The target was mitochondrial glutaredoxin-2 from Bdelloidea.

Target sequence: MALNSSLSAADHIQKLIHDYPVVIFSKSNCPYCNKAKKILSKYTLDNKYYVLELNQLSNTDEYQTELQKLTNDRTVPRIFIDGKCIGDEEDLENLEKTGDLKKQLEAIKDL

Starting antibody Fv, with heavy (HC) and light (LC) chains each numbered sequentially: VH: QITLKESGPTLVKPTQTLTLTCTFSGFSSFSSDMGVSWIRQPPGKALEWLASILYDGKKYNNPSLKSRLTVTKDTSKNQVVLTMTNMDPVDTATYYCARGFDDSKSRGLFVVWGQGTLVTVSS VL: DIQMTQSPSSLSTSVGDRVTITCRASQGISDRLAWYQQKPGKAPKLLIYAASFLQSGVASRFSGSGSGTDFTFTISSLQPEDVATYFCQQYKSPPYTFGQGTKLEIK

Predicted complex (target, then binder):
Amino acid sequence: MALNSSLSAADHIQKLIHDYPVVIFSKSNCPYCNKAKKILSKYTLDNKYYVLELNQLSNTDEYQTELQKLTNDRTVPRIFIDGKCIGDEEDLENLEKTGDLKKQLEAIKDL
Amino acid sequence: QITLKESGPTLVKPTQTLTLTCTFSGFSSFSSDMGVSWIRQPPGKALEWLASILYDGKKYNNPSLKSRLTVTKDTSKNQVVLTMTNMDPVDTATYYCARGFDDSKSRGLFVVWGQGTLVTVSS
Amino acid sequence: DIQMTQSPSSLSTSVGDRVTITCRASQGISDRLAWYQQKPGKAPKLLIYAASFLQSGVASRFSGSGSGTDFTFTISSLQPEDVATYFCQQYKSPPYTFGQGTKLEIK
């Protein structure tokens, strides 16, 4: 079954947040999206980290509409850790400043 | 990468209407993550934001100039147009267009600028 | 409207010196502050966004810090090509407003 080519935006979002411990829904030239990626780059996440660049899709608005339904916020970056929305770049930075981001990312078990 | 270029008259008389065009290239069309803004700078003075237009057509004008400004877009021509009515010598400035983004956090961040065009208002 | 107050208005110093410019917002803007460089006869160039994040292609001698209302821009070691006017700008809310600028010169 060719799931990725036929998935709705809603199904694709759900698949990503369940398959990857860390997911960012992003736009490639967005300054705050790039700030979020830079914060995460301090950690070795390898295949535990997925970035979906919404502006490179033909149906960007559909994804943002589904993110609005799921998280009450359609804006990018939308960041998920362990399937839970942690918010945007400001929320990520706050977790980093308190040390909570490190704790959450180190708790991801995949060996 | 996107480039922007301002075009229009360099000399206008008081009370006339100024029309400036921002032409952008490096994309095939006005994209979903794009906002275009107009900013001016009187000689030797601070920059002043004038207006922005987003991909979806939403417009934001500086309240101090609101009744004088119109911003429109023509995506088929990759152009954004600023119209400013009732020009006065105090409006003499270099006028820039700049690329920003349409999201609320980055909207007022001006990442790519045109070279600017000096507009002189005198009799 | 959010007023941006920049200090000093001008600065003359030597190549290799550390340069510090400050910017104060009249109300909280979180990290929504940018720094621009403008050389004579040229358009502004974005150097720093989100108070402390270097724009792609900008030299590492430029840095920024601060949050809320008080912000600092630093050139760690002044180079001849850094002669310019520097502006802070808030982008928290419209109308988006700029500082008056700091004209940087070499002695």
């Amino acid at each position: 079954m060719a799931l990725n080519s036929s998935l709705s935006a809603a199904d694709h979002i759900q698949k990503l947040i369940h398959d990857y411990p860390v997911v960012i829904f992003s736009k490639s030239n967005c300054p705050y999206c790039n700030k979020a990626k830079k914060i995460l780059s301090k950690y070795t996440l390898d295949n535990k980290y997925y970035v979906l660049e919404l502006n490179q899709l033909s149906n960007t608005d559909e994804y943002q509409t589904e993110l609005q339904k799921l998280t009450n916020d359609r804006t990018v970056p939308r960041i998920f850790i362990d399937g839970k929305c942690i918010g945007d770049e400001e929320d990520l930075e706050n977790l980093e400043k308190t040390g909570d981001l490190k704790k959450q990312l180190e708790a991801i078990k995949d060996l | 990468q996107i480039t922007l270029k301002e075009s229009g008259p360099t000399l206008v008389k008081p009370t006339q209407t100024l029309t400036l065009t921002c032409t952008f290239s490096g994309f095939s069309s006005f994209s979903s993550d794009m906002g275009v803004s107009w900013i001016r700078q009187p000689p030797g003075k601070a920059l002043e934001w004038l207006a922005s237009i987003l991909y979806d057509g939403k417009k934001y004008n500086n309240p101090s100039l609101k009744s004088r400004l119109t911003v429109t877009k023509d995506t088929s021509k990759n152009q954004v147009v600023l119209t400013m009515t009732n020009m006065d010598p105090v409006d003499t400035a270099t006028y820039y267009c700049a690329r920003g983004f349409d999201d609320s956090k980055s909207r007022g961040l001006f990442v790519v600028w045109g070279q600017g065009t000096l507009v002189t208002v005198s009799s | 409207d959010i007023q941006m107050t920049q200090s000093p208005s001008s600065l003359s110093t030597s190549v290799g010196d550390r340069v510090t410019i400050t910017c104060r917002a009249s109300q909280g803007i979180s990290d929504r502050l940018a720094w621009y460089q403008q050389k004579p006869g040229k358009a502004p160039k974005l150097l720093i966004y989100a108070a402390s994040f270097l724009q792609s292609g900008v030299a590492s001698r430029f840095s920024g810090s601060g949050s809320g209302t008080d912000f600092t821009f630093t050139i760690s070691s002044l180079q001849p090509e850094d002669v310019a006017t520097y502006f802070c700008q808030q982008y928290k809310s419209p109308p988006y407003t700029f500082g008056q600028g700091t004209k940087l010169e070499i002695k």

All structures and changes in binding described here were predicted, and none was measured.

The first step changed HC phenylalanine 101 to serine, LC aspartate 31 to arginine and LC tyrosine 91 to isoleucine. The result was expected to be a weaker binder than the starting design, which stayed as the reference, the best design so far and the basis for the next step. Neither could be placed reliably on the target, so contacts offered no explanation.

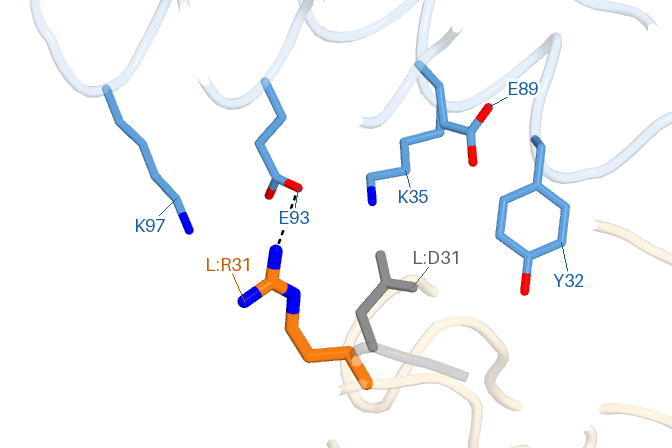
LC aspartate 31 to arginine, with the old side chain gray, the new one orange, and target residues including Tyr32, Lys35 and Glu89 blue. In every panel, a dashed line is a polar contact in that particular model; a bond that most other predictions lack is treated as absent in the text.

Changing HC serine 32 to aspartate made binding more likely, by the model, and gave a new reference. The aspartate, in CDR-H1, had no consistent partner on the target at this stage, leaving the gain unexplained.

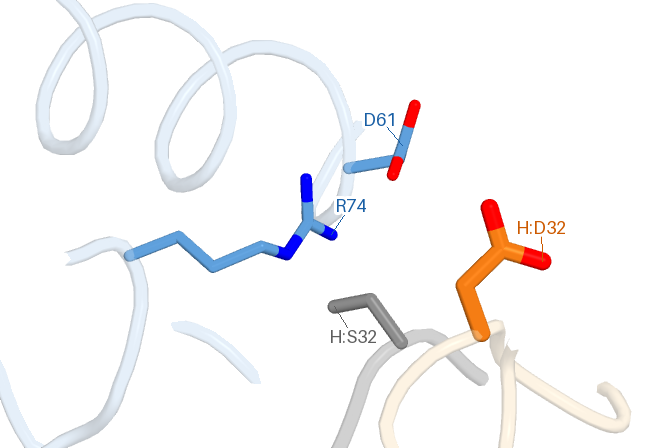
HC serine 32 to aspartate near target Asp61 and Arg74, with the old binder laid onto the new pose.

Next came HC serine 31 to tyrosine, HC lysine 105 to isoleucine and LC tyrosine 49 to valine. A stronger binder was predicted, and all three were kept. In CDR-H3, HC Ile105 gave up the lysine's salt bridges to target Asp88 and Glu90 but still lay against Tyr32 and Glu90. LC Val49, in the framework, stayed against target Pro31 without the tyrosine's hydrogen bond to its backbone, while HC Tyr31 only grazed target Thr60 and Asp61. New packing by HC Phe101, LC Phe53 and LC Gln55 may have outweighed the lost polar bonds.

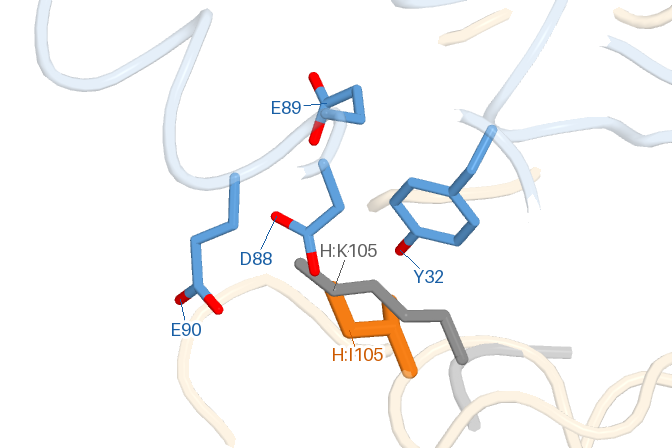
HC lysine 105 to isoleucine, with target Tyr32, Asp88, Glu89 and Glu90.

Reverting LC valine 49 to tyrosine was expected to weaken binding, so valine stayed. The hydrogen bond to the backbone of target Pro31 returned, but LC Phe53 lost target Asn34 and LC Gln55 lost target Pro31. The smaller side chain probably let its neighbours settle against this helix, a benefit worth more than the bond.

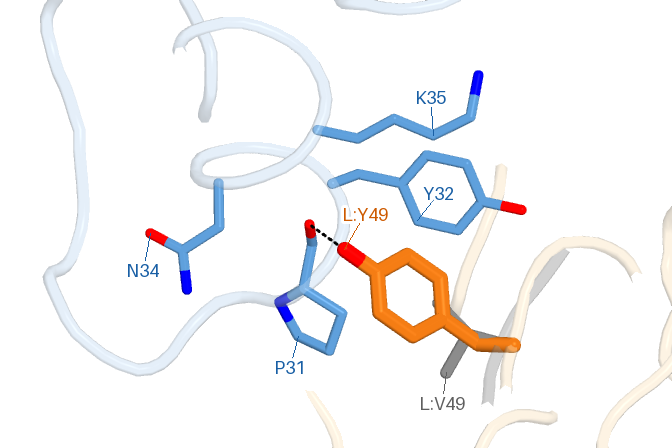
LC valine 49 to tyrosine, with target Pro31, Tyr32, Asn34 and Lys35.

With HC aspartate 102 to leucine and LC phenylalanine 53 to tryptophan, the antibody was less likely to bind, by the model, and the reference stood. In CDR-L2, tryptophan covered the same target residues as phenylalanine, Asn34, Lys35 and Lys38, while the leucine made only glancing contacts. HC Val111 and LC Gln55 came away from target Pro31, and HC Phe101 from target Lys27, which may have been the cost.

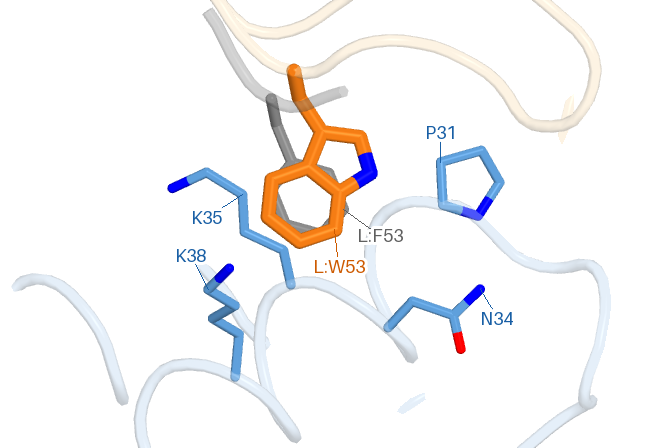
LC phenylalanine 53 to tryptophan, with target Pro31, Asn34, Lys35 and Lys38.

The following step changed HC phenylalanine 101 to valine and LC phenylalanine 53 to glutamate. It was expected to give a far weaker binder and was discarded. HC Phe101 had spanned target Lys27, Asn29, Cys30 and Pro31, whereas valine reached only Pro31. LC Glu53 formed a salt bridge with target Lys38 but lost Asn34, and the antibody shifted. A new charge pair apparently could not replace the broad faces of the two rings.

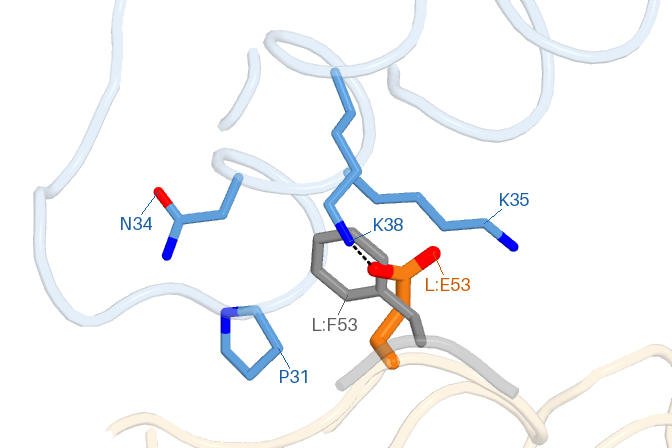
LC phenylalanine 53 to glutamate, with target Pro31, Asn34, Lys35 and Lys38.

On its own, HC aspartate 103 to serine raised the modelled likelihood of binding and entered the reference. The aspartate had only brushed target Thr75 and Val76, while serine settled against Thr75. HC Ile105 also gained target Asp88, and LC Ala50 gained target Tyr32. A small, neutral residue plausibly fitted this loop better than a carboxylate, which is costly to strip of water.

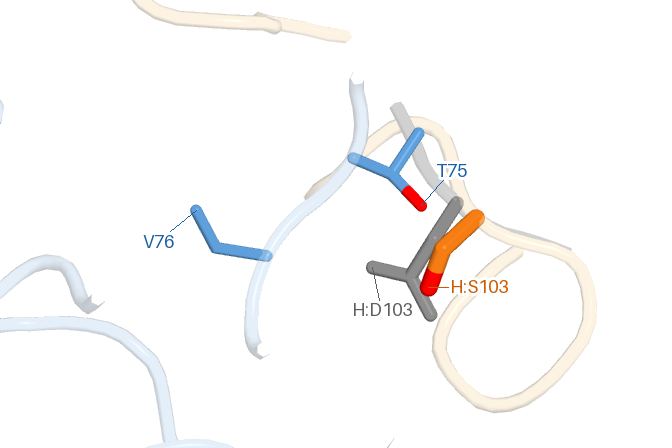
HC aspartate 103 to serine, with target Thr75 and Val76.

HC phenylalanine 30 to leucine and LC arginine 32 to lysine were together predicted to make a stronger binder, and both were carried forward. HC position 30 had no lasting target contact before or after, and LC Lys32, in CDR-L1, kept the arginine's salt bridge to target Glu90. The contacts did not account for the improvement.

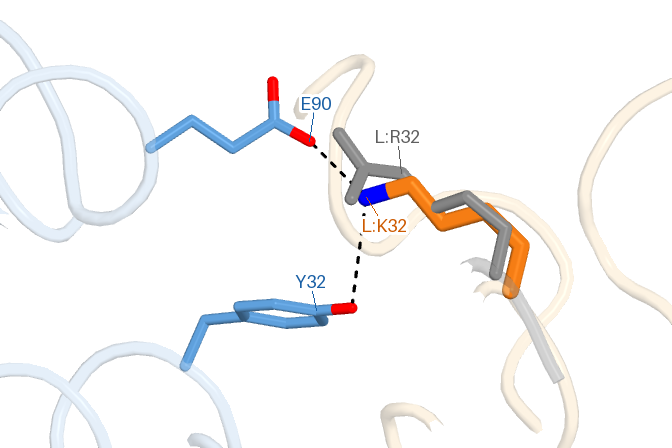
LC arginine 32 to lysine, with target Tyr32 and Glu90.

Changing LC serine 52 to aspartate left the design about as likely to bind, by the model, and the reference was retained. Neither side chain engaged the target from this CDR-L2 position. Elsewhere, HC Asp32 lost the packing it had by then acquired against target Lys27, with no evident penalty.

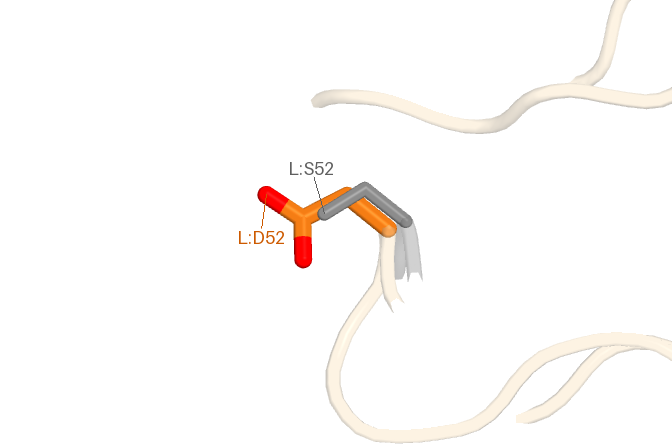
LC serine 52 to aspartate, with no target residue near enough to draw.

The next step paired HC aspartate 32 to asparagine with HC arginine 99 to glutamine. This design was expected to be a stronger binder and became the reference. HC Asn32 rested against target Arg74, giving up the aspartate's salt bridge to target Lys27. In CDR-H3, HC Gln99 hydrogen-bonded to target Asn29, which arginine had only skimmed. The shorter amide may have suited that loop better, though neither change was tested alone.

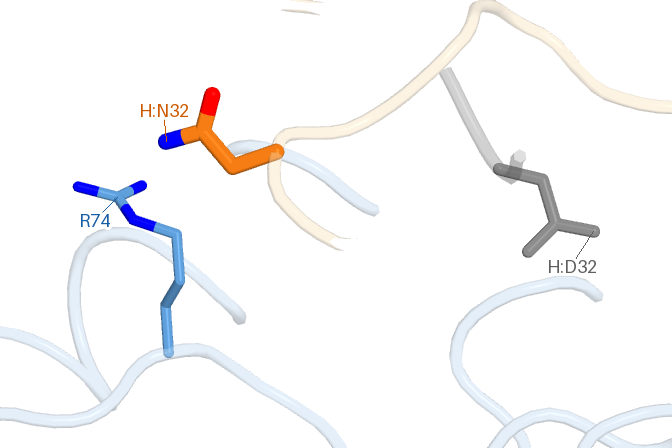
HC aspartate 32 to asparagine near target Arg74, with the old binder laid onto the new pose.

Three CDR-H3 changes followed: HC isoleucine 105 to valine, serine 106 to proline and leucine 109 to isoleucine. By the model, binding became far less likely, and none was kept. HC Ile105 had lain across target Tyr32, Asp88, Glu89 and Glu90, and valine held none of them, although HC Ile109 still met target Tyr32. The antibody moved, and HC Asp33 and Ser103 left target Thr75. The shorter side chain, the rigid proline or both may have unseated the loop.

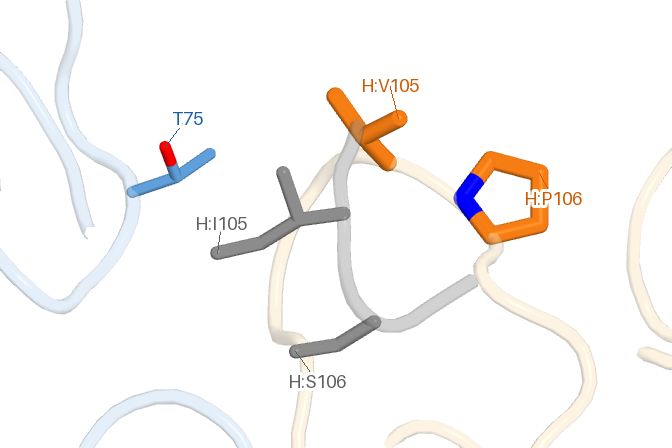
HC isoleucine 105 to valine and serine 106 to proline near target Thr75, with the old binder laid onto the new pose.

Combining HC isoleucine 105 to methionine with LC phenylalanine 53 to tryptophan gave a much weaker predicted binder, which was set aside. Methionine reached the same target residues as isoleucine, but tryptophan lost target Asn34. HC Asp33 also lost its packing against target Thr75 and its hydrogen bond to the Val76 backbone, suggesting that the new shapes disturbed the fit further away.

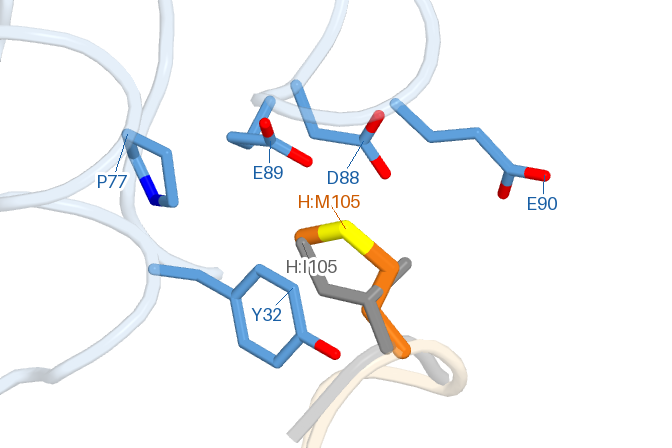
HC isoleucine 105 to methionine, with target Tyr32, Pro77, Asp88, Glu89 and Glu90.

LC phenylalanine 53 to leucine was then tried alone. The model made it far less likely to bind, so phenylalanine remained. Leucine kept target Lys35 but missed Asn34 and Lys38, and the bond from HC Gln99 to target Asn29 disappeared. Hydrophobicity alone seemed insufficient here, probably because a flat ring could reach across more of the helix's side chains.

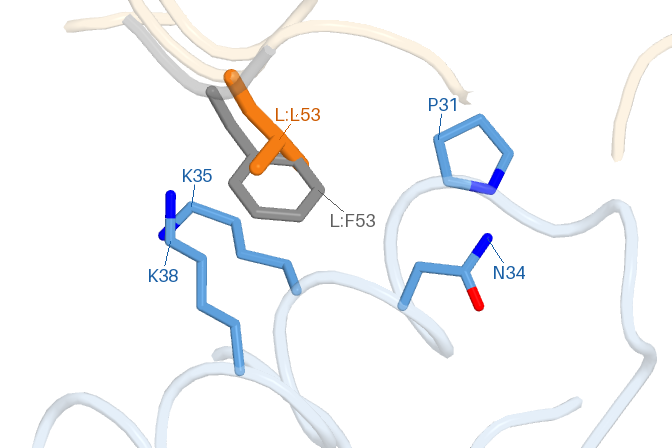
LC phenylalanine 53 to leucine, with target Pro31, Asn34, Lys35 and Lys38.

After HC glutamine 99 to arginine and HC serine 103 to glutamate, a far weaker binder was expected, and the reference held. Arginine forfeited the hydrogen bond to target Asn29. Glutamate still touched target Thr75, but the antibody shifted and HC Asp33 lost target Gln64, Thr75 and Val76. This agreed with the earlier gains from neutral residues at both positions, without separating their effects.

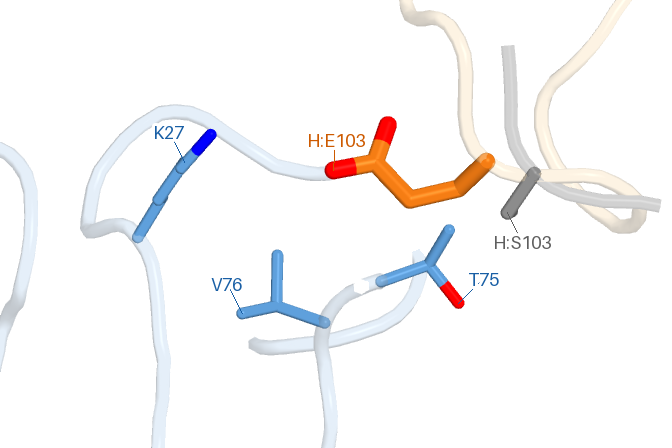
HC serine 103 to glutamate, with target Lys27, Thr75 and Val76.

Another step changed HC valine 112 to asparagine and LC phenylalanine 53 to serine. The modelled chance of binding fell sharply, and both were dropped. HC Val112 had only a marginal contact with target Asn29 to lose. LC Ser53, like leucine before it, kept just target Lys35, and HC Asp33 again let go of target Thr75 and Val76. The missing ring was a plausible contributor.

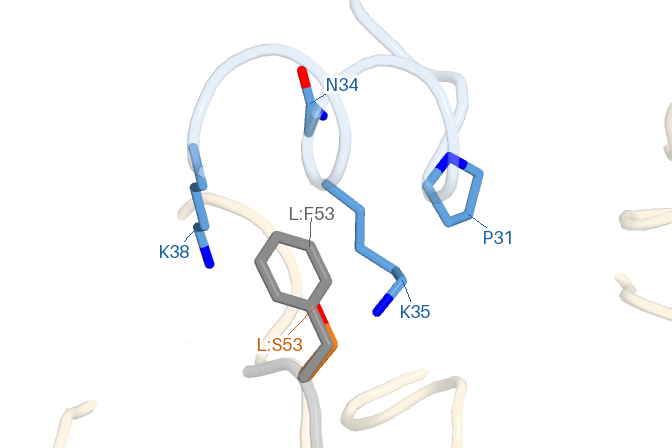
LC phenylalanine 53 to serine, with target Pro31, Asn34, Lys35 and Lys38.

HC asparagine 32 to aspartate, made alongside LC lysine 32 to leucine, was expected to yield a weaker binder and was not adopted. HC Asp32 gained a salt bridge to target Arg74 and a hydrogen bond to the backbone of target Asp61, but sat near that residue's negative charge. LC Leu32 could not keep the salt bridge to target Glu90. Repulsion and the lost charge pair may have outweighed the added contacts.

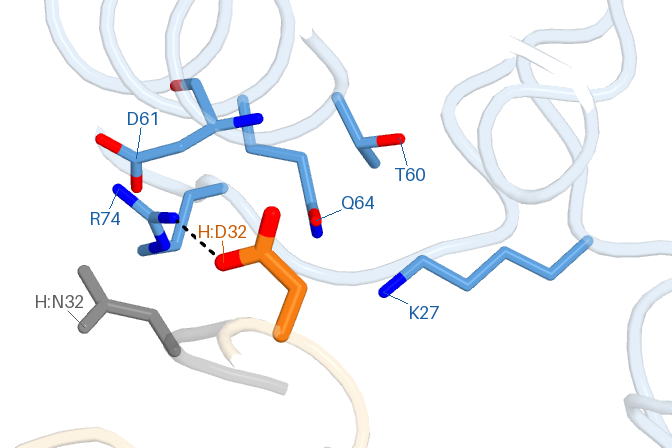
HC asparagine 32 to aspartate near target Thr60, Asp61, Gln64 and Arg74, with the old binder laid onto the new pose.

Changing HC serine 103 to histidine and HC isoleucine 105 to lysine made binding much less likely, by the model, leaving the reference unchanged. Histidine added a hydrogen bond to target Asp88, and lysine formed salt bridges with target Asp88 and Glu90. However, the isoleucine's packing against target Tyr32 and Glu89 was gone, as was the bond from HC Asp33 to target Gln64. Even on this acidic patch, close fit appeared to matter more than opposite charge.

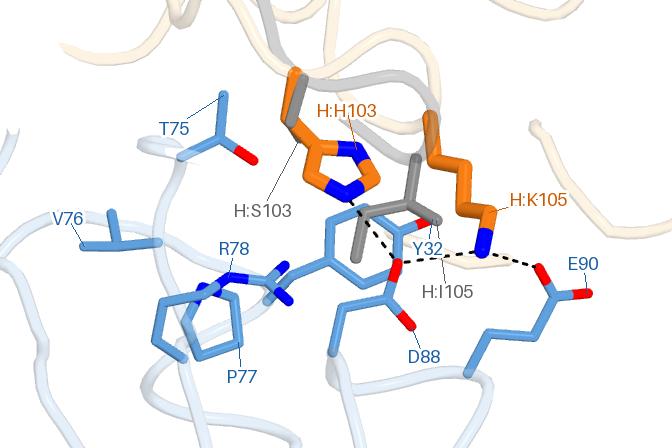
HC isoleucine 105 to lysine and serine 103 to histidine, with target residues including Tyr32, Thr75, Asp88 and Glu90.

The best design overall was the reference established when HC Asn32 and Gln99 were introduced. It also carried HC Leu30, Tyr31, Ser103 and Ile105, with LC Lys32 and Val49. Its interface was modelled with confidence, and it was expected to be a far stronger binder than the starting antibody.

Its sequence: VH: QITLKESGPTLVKPTQTLTLTCTFSGFSSLYNDMGVSWIRQPPGKALEWLASILYDGKKYNNPSLKSRLTVTKDTSKNQVVLTMTNMDPVDTATYYCAQGFDSSISRGLFVVWGQGTLVTVSS VL: DIQMTQSPSSLSTSVGDRVTITCRASQGISDKLAWYQQKPGKAPKLLIVAASFLQSGVASRFSGSGSGTDFTFTISSLQPEDVATYFCQQYKSPPYTFGQGTKLEIK

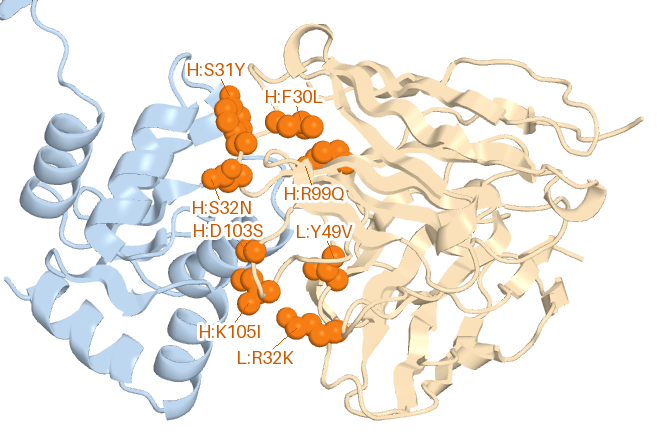
The whole final complex, with the target pale blue, the binder pale orange and side chains that differ from the start as orange spheres.

The predictions favored a binder that surrounded target Pro31 and Tyr32 with closely fitting, mostly nonpolar side chains. HC Phe101 and Val111 and LC Val49 and Gln55 met the proline, while HC Ile105 and Leu109 and LC Ala50 and Tyr91 met the tyrosine. LC position 53 did best with phenylalanine across target Asn34, Lys35 and Lys38, and LC position 49 with compact valine. Isoleucine was favored at HC position 105, although it was always varied alongside other changes.

Around that core, the predictions favored small, neutral HC Ser103 against target Thr75, and designs with the amides HC Gln99 at target Asn29 and HC Asn32 at target Arg74. The best design also paired LC Lys32 with target Glu90 and anchored HC Asp33 to target Lys27, Gln64, Thr75 and Val76. The predictions argued against shrinking or enlarging LC Phe53, removing the ring of HC Phe101, placing an acid at HC position 103, and giving up packing merely to add a salt bridge or hydrogen bond.